# Walking a nanobody across a bacterial regulator, one substitution at a time

The target is a LuxR C-terminal-related transcriptional regulator from Atopobiaceae, and the sequence used here may be only one domain of it. Domains of this family typically bind DNA through a helix-turn-helix.

Target sequence: MTLPGASRRAWGGEDGAAFGGGLPRPSGSSREEALDTYIEKLGLTAREAEVCGLLLSTDLGVQEIADEIFISRRVAQRHIAAIYEKAEVTTRLGLYRDFVAWFDEGAN

The binder is a nanobody of 116 residues, numbered sequentially along the chain shown rather than by an antibody scheme.

Starting binder sequence: EVQLQASGGGLVQAGGSLRLSCAASRSSGRIIYTGWYRQAPGKQRELVASIIRNGATDYPDSVKGRFAISRDNAENTVYLQMNSLKPEDTAVYYCNTLDSRGKRFWGQGTQVTVSS

Modelled complex:
């Protein structure tokens, strides 16, 4: 199965009866692939993806993330705010829950 | 443990070019982010290029248009093409990866020296 052209239709698409629906969601995606596709879904920049990966996979606070990637706390907060805006969430727990929902959809 | 091997450094005249490479000797996770950083003596380490799996890149203004990062997914290798080098680019260059499990790995540095 390939998705060239980036056209995504959930399994609830209107592709007709021959197959019984749209393309499968990325079912069977590992957690590894889920993070990668989540980053793509949100349209993150490379820096935002770096920060997002740390937010979702570590317990580092904002200052620790800033130190880890050699930027100021203020710049780190700007990246985090941009991530939250793109994910339509307001908290780190919200981001995590949104990712878990994405992962569960891929596993289903 | 994943080990990153950074290579391609050396001495070059101003205006010259170098190509750095960063290869994982073993990978236990899907790499989602790779960055090249540099550190000159007495200065803080700074990003000079980064790339994610979908091809998106970031560069600071100081190198934009002169440096280009690229990735060969089949080889798990990331390259940094550095053109129009200036003495101010003299530093130890480090590569860094973040995998899909949130693990970060740093390569050993490779010295780049740009003489006038």
């Amino acid at each position: 199965m390939t998705l060239p052209g980036a056209s995504r239709r959930a399994w609830g698409g209107e592709d007709g009866a021959a197959f019984g629906g749209g393309l499968p969601r990325p079912s069977g995606s590992s957690r590894e692939e889920a993070l990668d596709t989540y980053i793509e879904k949100l349209g993150l920049t490379a820096r935002e993806a770096e920060v997002c990966g740390l937010l979702l996979s570590t317990d580092l606070g904002v200052q620790e993330i800033a130190d880890e990637i050699f930027i100021s706390r203020r710049v780190a907060q700007r990246h985090i705010a941009a991530i939250y805006e793109k994910a339509e969430v307001t908290t780190r727990l919200g981001l995590y829950r949104d990712f878990v929902a994405w992962f569960d959809e891929g596993a289903n | 443990e994943v080990q990153l091997q950074a290579s391609g450094g050396g001495l070059v005249q101003a205006g010259g070019s170098l190509r750095l490479s960063c290869a994982a000797s073993r990978s236990s996770g899907r790499i989602i982010y790779t960055g090249w950083y540099r550190q000159a003596p007495g200065k803080q380490r700074e990003l000079v290029a980064s790339i994610i799996r979908n091809g998106a890149t970031d560069y600071p203004d100081s190198v934009k248009g002169r440096f280009a990062i690229s990735r060969d997914n089949a080889e798990n290798t990331v390259y940094l093409q550095m053109n129009s080098l200036k003495p101010e680019d003299t530093a130890v260059y480090y590569c860094n990866t973040l995998d899909s499990r949130g693990k970060r790995f740093w390569g050993q540095g490779t010295q780049v020296t740009v003489s006038s």

The site lies mostly on target helices. One stretch, from R31 to E40, is rich in acid: E32, E33, D36 and E40, with the greasy L35 and I39 among them. A second runs from A46 to L54 and offers small alanines, R47, E50 and L54. E68, I69 and F70 form a further edge near the chain's end.

The starting binder met the acidic stretch with R30 and R53, which formed salt bridges to D36, R30 also pairing with E33. Its I32 packed on L35 and I39, I52 on A46 and A49, and L98 on E50, G53 and L54. Y33 hydrogen-bonded to E50, D58 hydrogen-bonded to the backbone of A46 and R47, and R104 bridged E50 and E68. Framework residues Y37, R45 and W106 covered F70.

Everything that follows is computed, not measured: the structures are predictions, and each verdict on binding derives from scores of those predicted interfaces. Each step altered the best design so far, called the baseline.

## Step 1: S50T

The S50T variant of the binder was predicted to lose a great deal of affinity, so the baseline stayed as it was. S50, in CDR2, made only slight contact with the target's A46. With threonine there, the prediction no longer settled on a trustworthy pose. Threonine is bulkier than serine, so crowding is a possible reason, but no reliable contacts exist to confirm it.

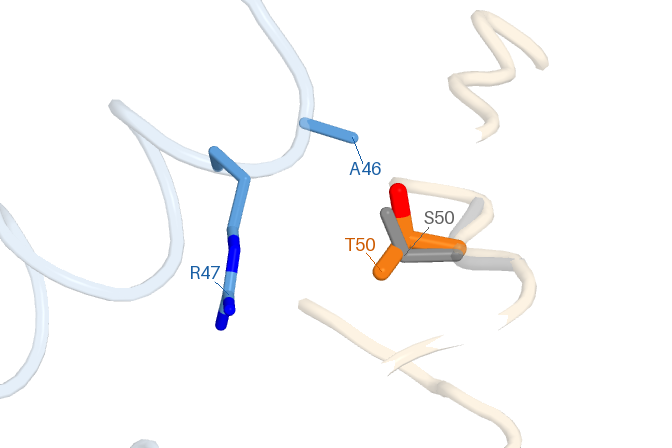
S50T near target residues A46 and R47, with the old side chain gray, the new one orange, the target blue, and the variant laid onto the earlier pose. Each close-up shows one of several predicted models, with close polar atoms joined by dashes; the text follows the consensus of the predictions, so the two can differ.

## Step 2: Y33W/S100Y

Versus the baseline, the Y33W/S100Y variant was probably the stronger binder, and it became the new baseline. Y33, in CDR1, had packed on A46 and E50 and hydrogen-bonded to E50. W33 still packed on E50 but now hydrogen-bonded to the backbone of A46. In CDR3, S100 had packed only on E32; Y100 packed on R31 and E32, and its own backbone hydrogen-bonded to S57. Larger aromatic side chains may simply have covered more of the target, though the two changes cannot be credited separately.

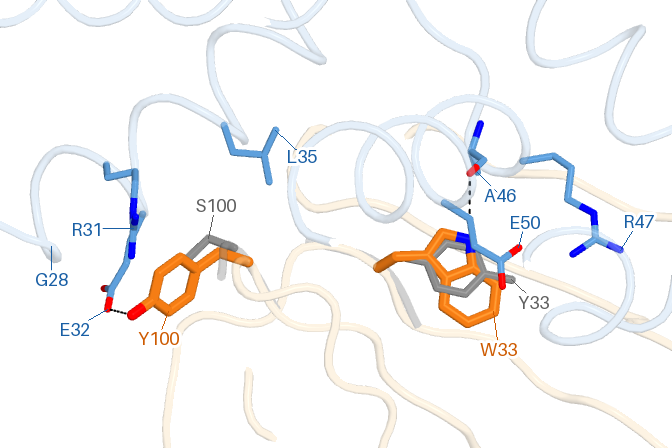
Y33W and S100Y beside target residues R31, E32, A46 and E50.

## Step 3: S50G/R53Y/T57I/Y100F

S50G/R53Y/T57I/Y100F, applied to this binder, yielded a far looser predicted binder of the target, and the baseline was kept. In the baseline, R53 paired with D36 through a salt bridge, Y100 packed on R31 and E32, and S50 and T57 lay lightly against A46. None of these contacts could be traced in the variant, whose placement was uncertain. R53Y removed a positive charge facing an acid, which may have contributed, but four changes came together and none can be singled out.

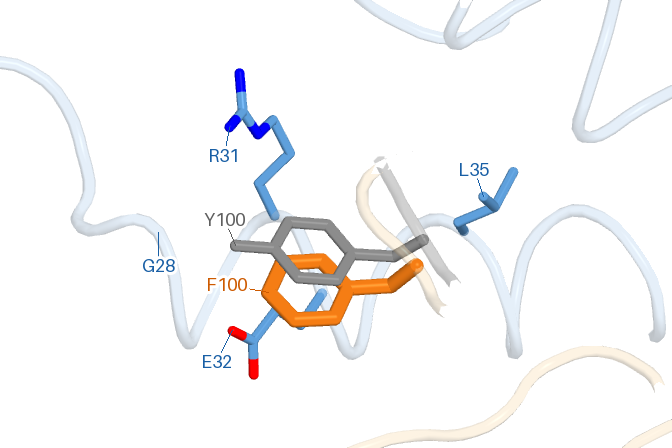
Y100F near target residues R31, E32 and L35, with the variant laid onto the earlier pose.

## Step 4: I52L/T57L

The I52L/T57L variant of the binder was predicted to lose affinity heavily, and it was not carried forward. I52, in CDR2, packed on A46 and A49, while its neighbor T57 only grazed A46. The model gave no dependable position for either leucine. Leucine has the same size as isoleucine but a different shape, and it is greasier than threonine; either difference might have mattered, and this test does not separate them.

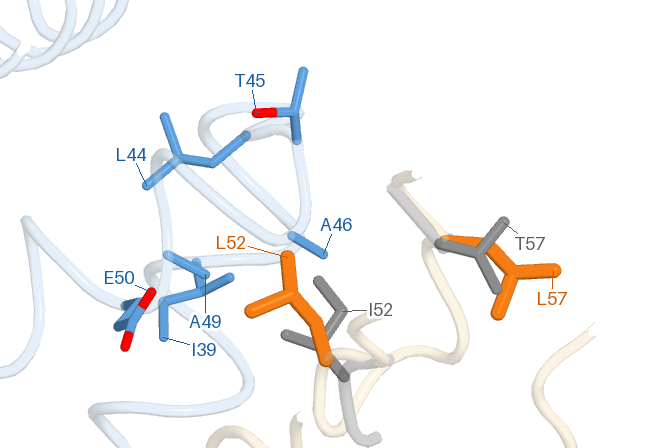
I52L and T57L near target residues L44, A46 and A49, with the variant laid onto the earlier pose.

## Step 5: I32L

Versus the baseline, the I32L variant was probably the stronger binder, and it took over as the baseline. I32, in CDR1, had packed on L35. L32 touched more residues, but each only lightly: L35, D36, I39, A49 and G53. The clearer change was at Y100, which gained packing and a hydrogen bond to D36, plus a backbone hydrogen bond to R31. Against that, R30 no longer packed on E33 or D36, and Y37 lost its hydrogen bond to E50. The likeliest inference is that the better-anchored Y100 outweighed those losses.

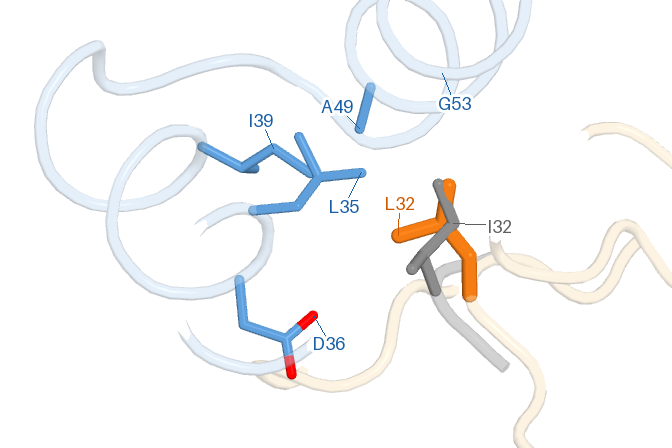
I32L among target residues L35, D36, I39, A49 and G53.

## Step 6: R53S

R53S, applied to this binder, yielded a predicted binder about equivalent to the baseline, which therefore stayed. R53 had packed on D36 and formed a salt bridge with it; S53 kept a hydrogen bond to the same residue. D58 lost a hydrogen bond to the target's T45. Serine is polar enough to satisfy D36 in part, which may be why giving up the charge cost little.

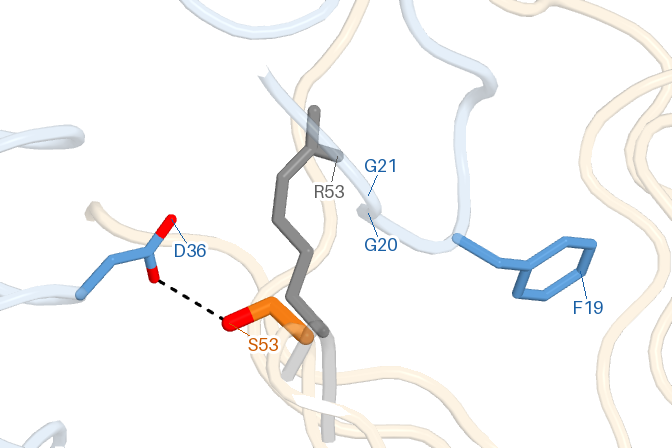
R53S facing target residue D36, with the old binder laid onto the new pose.

## Step 7: W33I/Y100G

The W33I/Y100G variant of the binder was predicted to lose affinity by a wide margin, and the baseline held. W33 had hydrogen-bonded to the backbone of A46 and packed on E50. Y100 had packed on E32, L35 and D36, with a side-chain hydrogen bond to D36 and backbone ones to R31 and S57. Replacing both left no pose worth trusting. The pair removed two aromatic rings, and glycine offers no side chain at all, a plausible cause that cannot be divided between them.

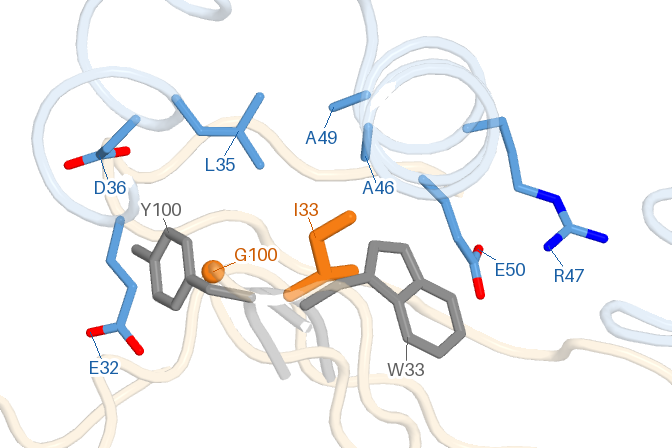
W33I and Y100G near target residues E32, L35, D36, A46 and E50.

## Step 8: S28N/R53S/A56T/R101S

Versus the baseline, the S28N/R53S/A56T/R101S variant was probably the stronger binder, and it became the new baseline. Its contacts do not explain why. Position 28 had no steady contact before or after. S53 replaced the salt bridge to D36 with a hydrogen bond, as in step 6. T56 brushed L44 and A46 just as A56 had, and S101 touched S57 but no longer T58. D58 even lost hydrogen bonds to T45 and to the backbone of R47. Since R53S alone had made little difference, the gain probably came from the other changes or from the combination.

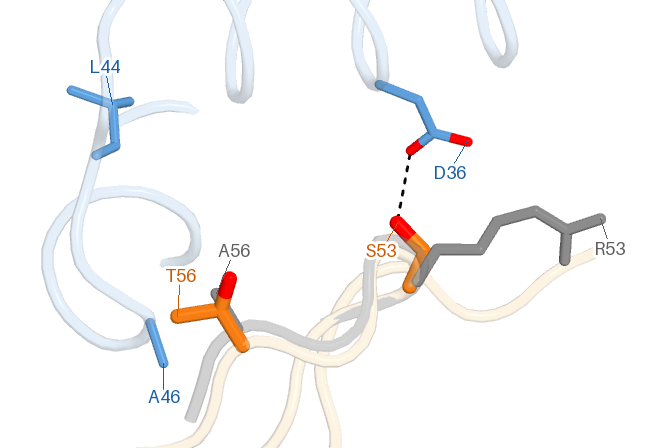
R53S and A56T near target residues D36, L44 and A46.

## Step 9: R104Y

R104Y, applied to this binder, yielded a predicted binder about equivalent to the baseline, which was retained. R104, in CDR3, had formed salt bridges with E50 and E68 and packed on E68. Y104 instead hydrogen-bonded to E50 and packed on E50, L54 and E68, while W33 lost its hydrogen bond to the backbone of A46. The tyrosine's ring and hydroxyl may have made up for the missing charge.

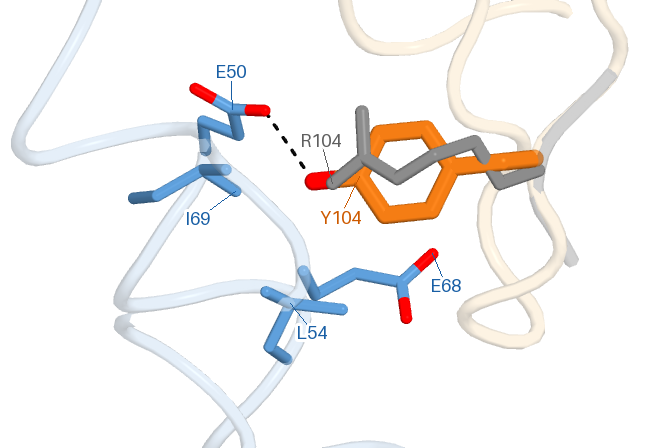
R104Y near target residues E50, L54 and E68.

## Step 10: S50P/S53N/L98F/G102A

The S50P/S53N/L98F/G102A variant of the binder was predicted to lose much of its affinity, and it was set aside. This time the pose was legible, but it had shifted. P50 packed on A46, F98 packed on E50, G53 and L54, and D58 regained hydrogen bonds to the backbone of A46 and R47. N53 only grazed R9 and D36, losing the hydrogen bond S53 had made. Y100 lost its backbone hydrogen bond to S57, and R104 no longer packed on E68. The list of gains is as long as the list of losses, so the contacts do not account for so large a drop.

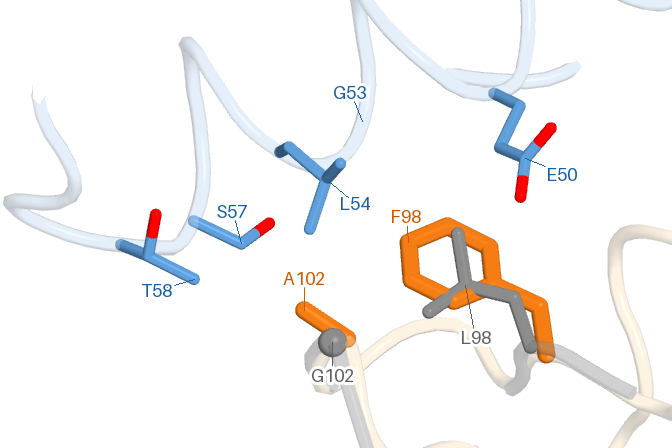
L98F and G102A near target residues E50, G53, L54 and S57.

## Step 11: N28D/W33F/D58E/S101N

Versus the baseline, the N28D/W33F/D58E/S101N variant was probably an equally good binder, so the baseline did not change. F33 packed on A46 and E50 but lacked the hydrogen bond W33 had made to the backbone of A46. E58 gained hydrogen bonds to the backbone of A46 and R47, where D58 had made only light contact. Position 28 still touched nothing steadily, and N101 grazed S57 as S101 had. The substitutions at 33 and 58 preserved an aromatic ring and a negative charge, which may be why the change was tolerated.

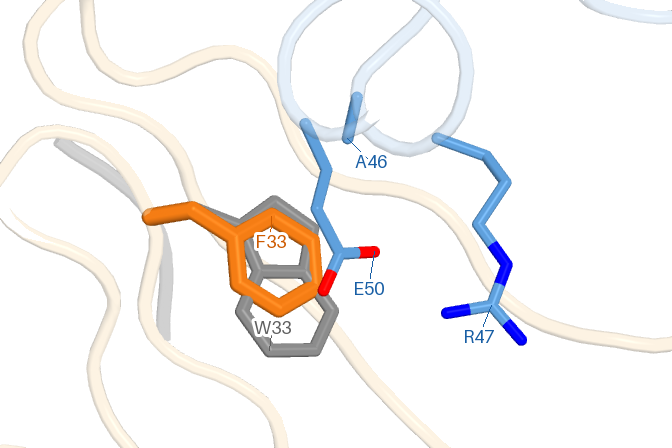
W33F near target residues A46, R47 and E50.

## Step 12: R30Y/W33Y/D58Y/L98R

R30Y/W33Y/D58Y/L98R, applied to this binder, yielded a far looser predicted binder of the target, and the baseline stood. R30 had formed a salt bridge with E32, W33 had packed on E50, D58 had lain near A46 and R47, and L98 had packed on E50 and L54. The variant's pose was too uncertain to show what replaced them. L98R put a charge where a greasy side chain had met L54, one possible fault among four simultaneous changes.

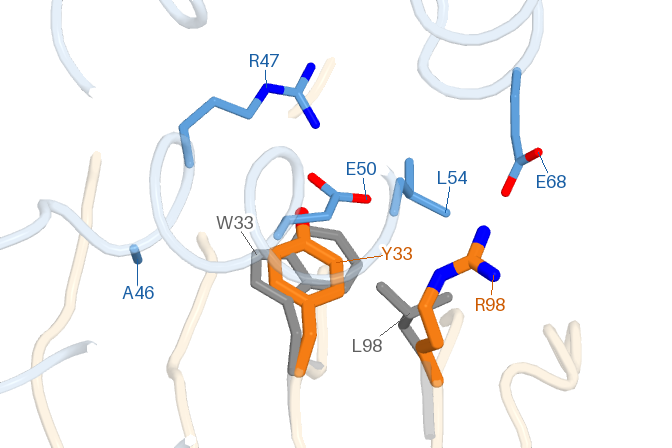
W33Y and L98R near target residues A46, E50 and L54, with the variant laid onto the earlier pose.

## Step 13: Y100S/R104F

The Y100S/R104F variant of the binder was predicted to lose affinity sharply, and the baseline remained. Y100 had been holding E32, L35 and D36, and R104 had been bridging E50 and E68. With both replaced, the model could not place the binder reliably. Unlike the tyrosine of step 9, phenylalanine has no hydroxyl to offer E50 or E68, a plausible handicap, though Y100S may be equally to blame.

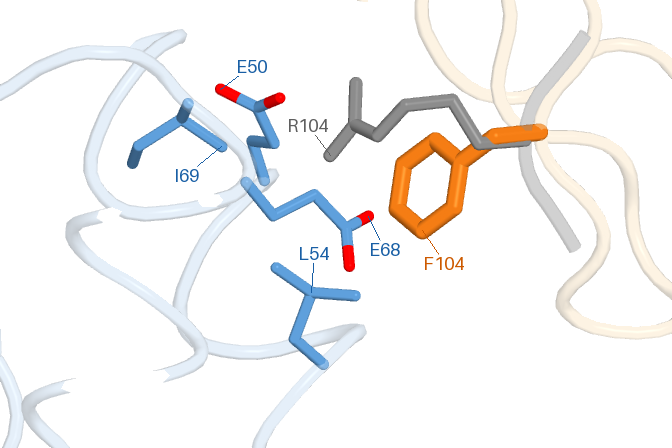
R104F near target residues E50, L54 and E68, with the variant laid onto the earlier pose.

## Step 14: W33I

Versus the baseline, the W33I variant was probably the weaker binder, and it was not adopted. I33 still packed on E50, but the hydrogen bond to the backbone of A46 was gone, and L98 no longer packed on E50. Because phenylalanine, which also lacked that hydrogen bond, had been tolerated in step 11, the lost aromatic ring is the likelier reason.

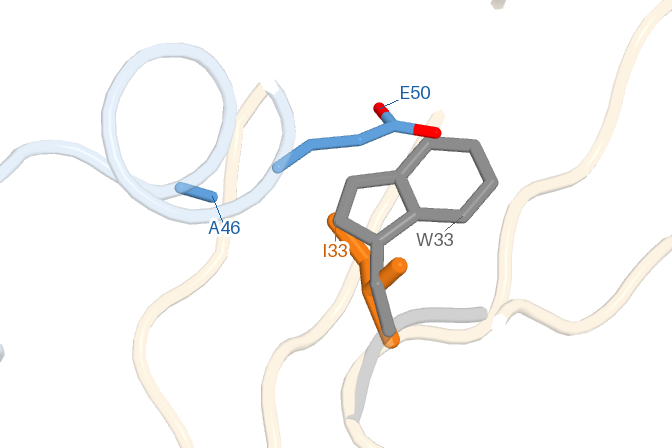
W33I near target residues A46 and E50, with the old binder laid onto the new pose.

## Step 15: N54Y/Y100S

N54Y/Y100S, applied to this binder, yielded a far looser predicted binder of the target, leaving the baseline in place. Y54 in fact gained contacts, packing on I39 and E40 and hydrogen-bonding to the backbone of I39, where N54 had only brushed E40. S100 kept its packing on E32 and its backbone hydrogen bond to S57 but lost L35, D36 and R31. R30 exchanged its salt bridge with E32 for packing on D36. The small serine's lost reach fits the drop, though the pair was never separated.

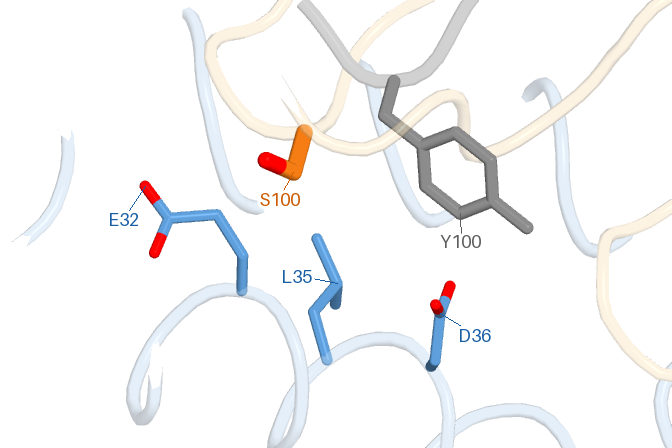
Y100S near target residues E32, L35 and D36.

## Step 16: G29V/S101N

The G29V/S101N variant of the binder was predicted to keep its affinity, more or less, and the baseline was unchanged. G29 had made no steady contact; V29 lightly touched the target's A17 and A18. N101 grazed R31, S57 and T58. The pose shifted, bringing the binder's L32 onto I39 and its framework residues R71 and V78 onto F19. These extra greasy contacts brought no clear predicted benefit, perhaps because they lay at the margin of the site.

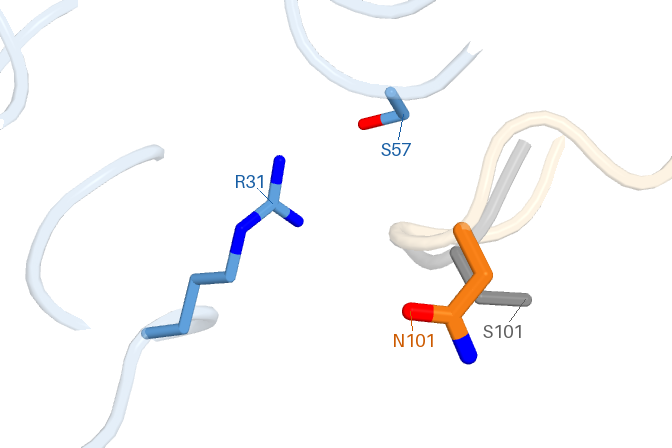
S101N near target residues R31 and S57, with the old binder laid onto the new pose.

## Step 17: S53R/N54R/D58W/L98F

Versus the baseline, the S53R/N54R/D58W/L98F variant was probably a far weaker binder, and it was dropped. S53 had hydrogen-bonded to D36, N54 had skimmed E40, D58 had sat beside A46 and R47, and L98 had packed on E50 and L54. No firm pose emerged for the replacements. Arginine at 53 had matched serine in step 6, so suspicion falls more on the other changes, among them D58W, which swapped a small acid for a large ring.

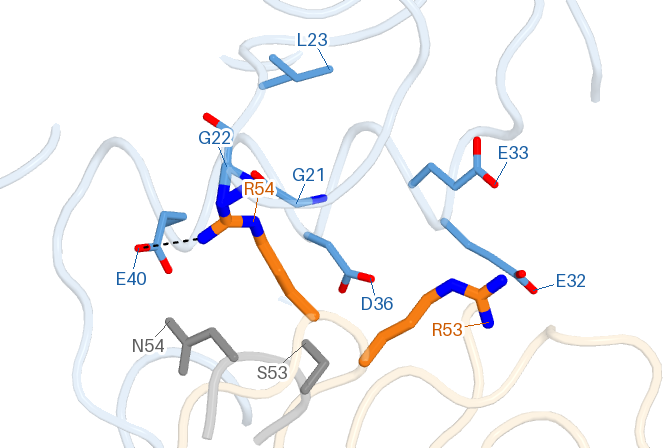
S53R and N54R near target residues E32, E33, D36 and E40.

## Step 18: R30Y/I52L/N54H/D58E

R30Y/I52L/N54H/D58E, applied to this binder, yielded a far looser predicted binder of the target, and the baseline survived. Many contacts looked sound: L52 packed on A46 and A49 as I52 had, H54 packed on E40, and E58 hydrogen-bonded to the backbone of A46 and R47. Y30 packed on R25 and E32, but R30's salt bridge with E32 was lost, and the pose shifted. Tyrosine carries no positive charge to pair with E32, which may be part of the reason.

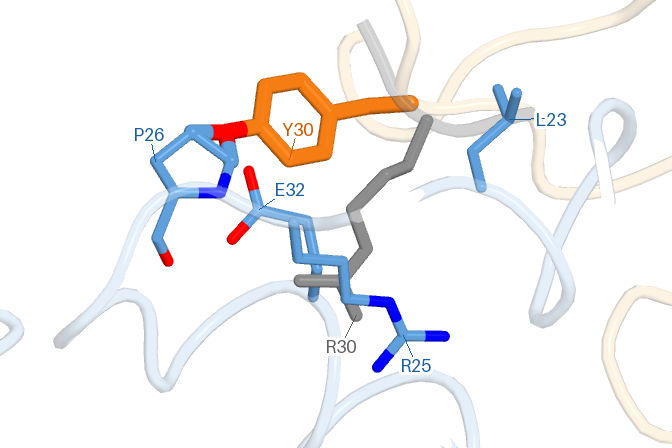
R30Y near target residues R25 and E32, with the old binder laid onto the new pose.

## Step 19: L98I/Y100H/G102L/R104Q

The L98I/Y100H/G102L/R104Q variant of the binder was predicted to lose affinity severely, and the baseline was kept. All four positions lie in CDR3, where L98 packed on E50 and L54, Y100 held E32, L35 and D36, G102 lightly touched L54, S57 and T58, and R104 bridged E50 and E68. The variant's pose could not be relied on. R104Q removed the charge facing two acids, one plausible contributor among four.

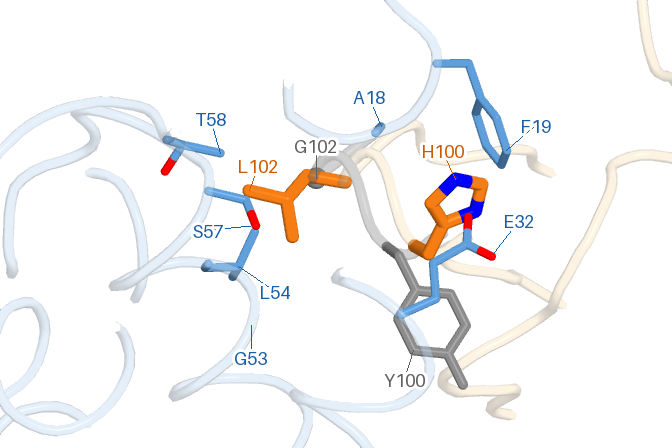
Y100H and G102L near target residues E32, L54, S57 and T58, with the variant laid onto the earlier pose.

## The best design

The best design overall was the one reached in step 8, predicted to bind far better than the start. It differs from the starting binder by S28N, I32L, Y33W, R53S, A56T, S100Y and R101S.

Best binder sequence: EVQLQASGGGLVQAGGSLRLSCAASRSNGRILWTGWYRQAPGKQRELVASIISNGTTDYPDSVKGRFAISRDNAENTVYLQMNSLKPEDTAVYYCNTLDYSGKRFWGQGTQVTVSS

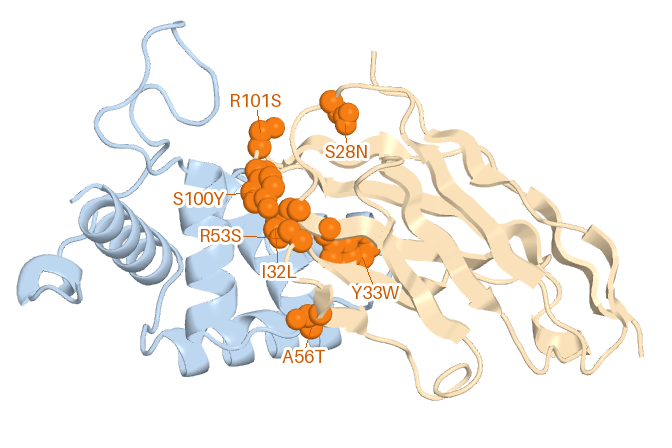
The whole complex, with the target pale blue, the binder pale orange, and the side chains that differ from the start shown as orange spheres.

## What this target wants from a binder

The predictions favor an aromatic side chain at binder position 33, against A46 and E50. Tryptophan served best, phenylalanine was tolerated in company, and isoleucine alone was worse. They also favor tyrosine at 100, reaching E32, L35 and D36. Every replacement there fell far behind, though always alongside other changes.

Charge should answer charge. Arginine at 30 suits the acidic stretch around E32, and both groups that replaced it with tyrosine did badly. At 104, facing E50 and E68, arginine and tyrosine looked equivalent, while phenylalanine and glutamine appeared only in failing groups. At 53, a small polar serine met D36 about as well as arginine did.

The greasy contacts call for restraint. Leucine at 32 was preferred to isoleucine. I52 against the alanines and L98 against L54 are best left alone, since every group that altered them lost heavily, though neither was tested by itself. An acid at 58 seems safest: glutamate was tolerated once, while tyrosine and tryptophan appeared only in failures.

The clearest thing to avoid is altering S50, where threonine alone was enough to undo the prediction. Positions 28, 29 and 101, at the fringe, accepted changes easily. Finally, added contacts are not proof of improvement: several variants gained them and were still predicted to bind no better, or far worse.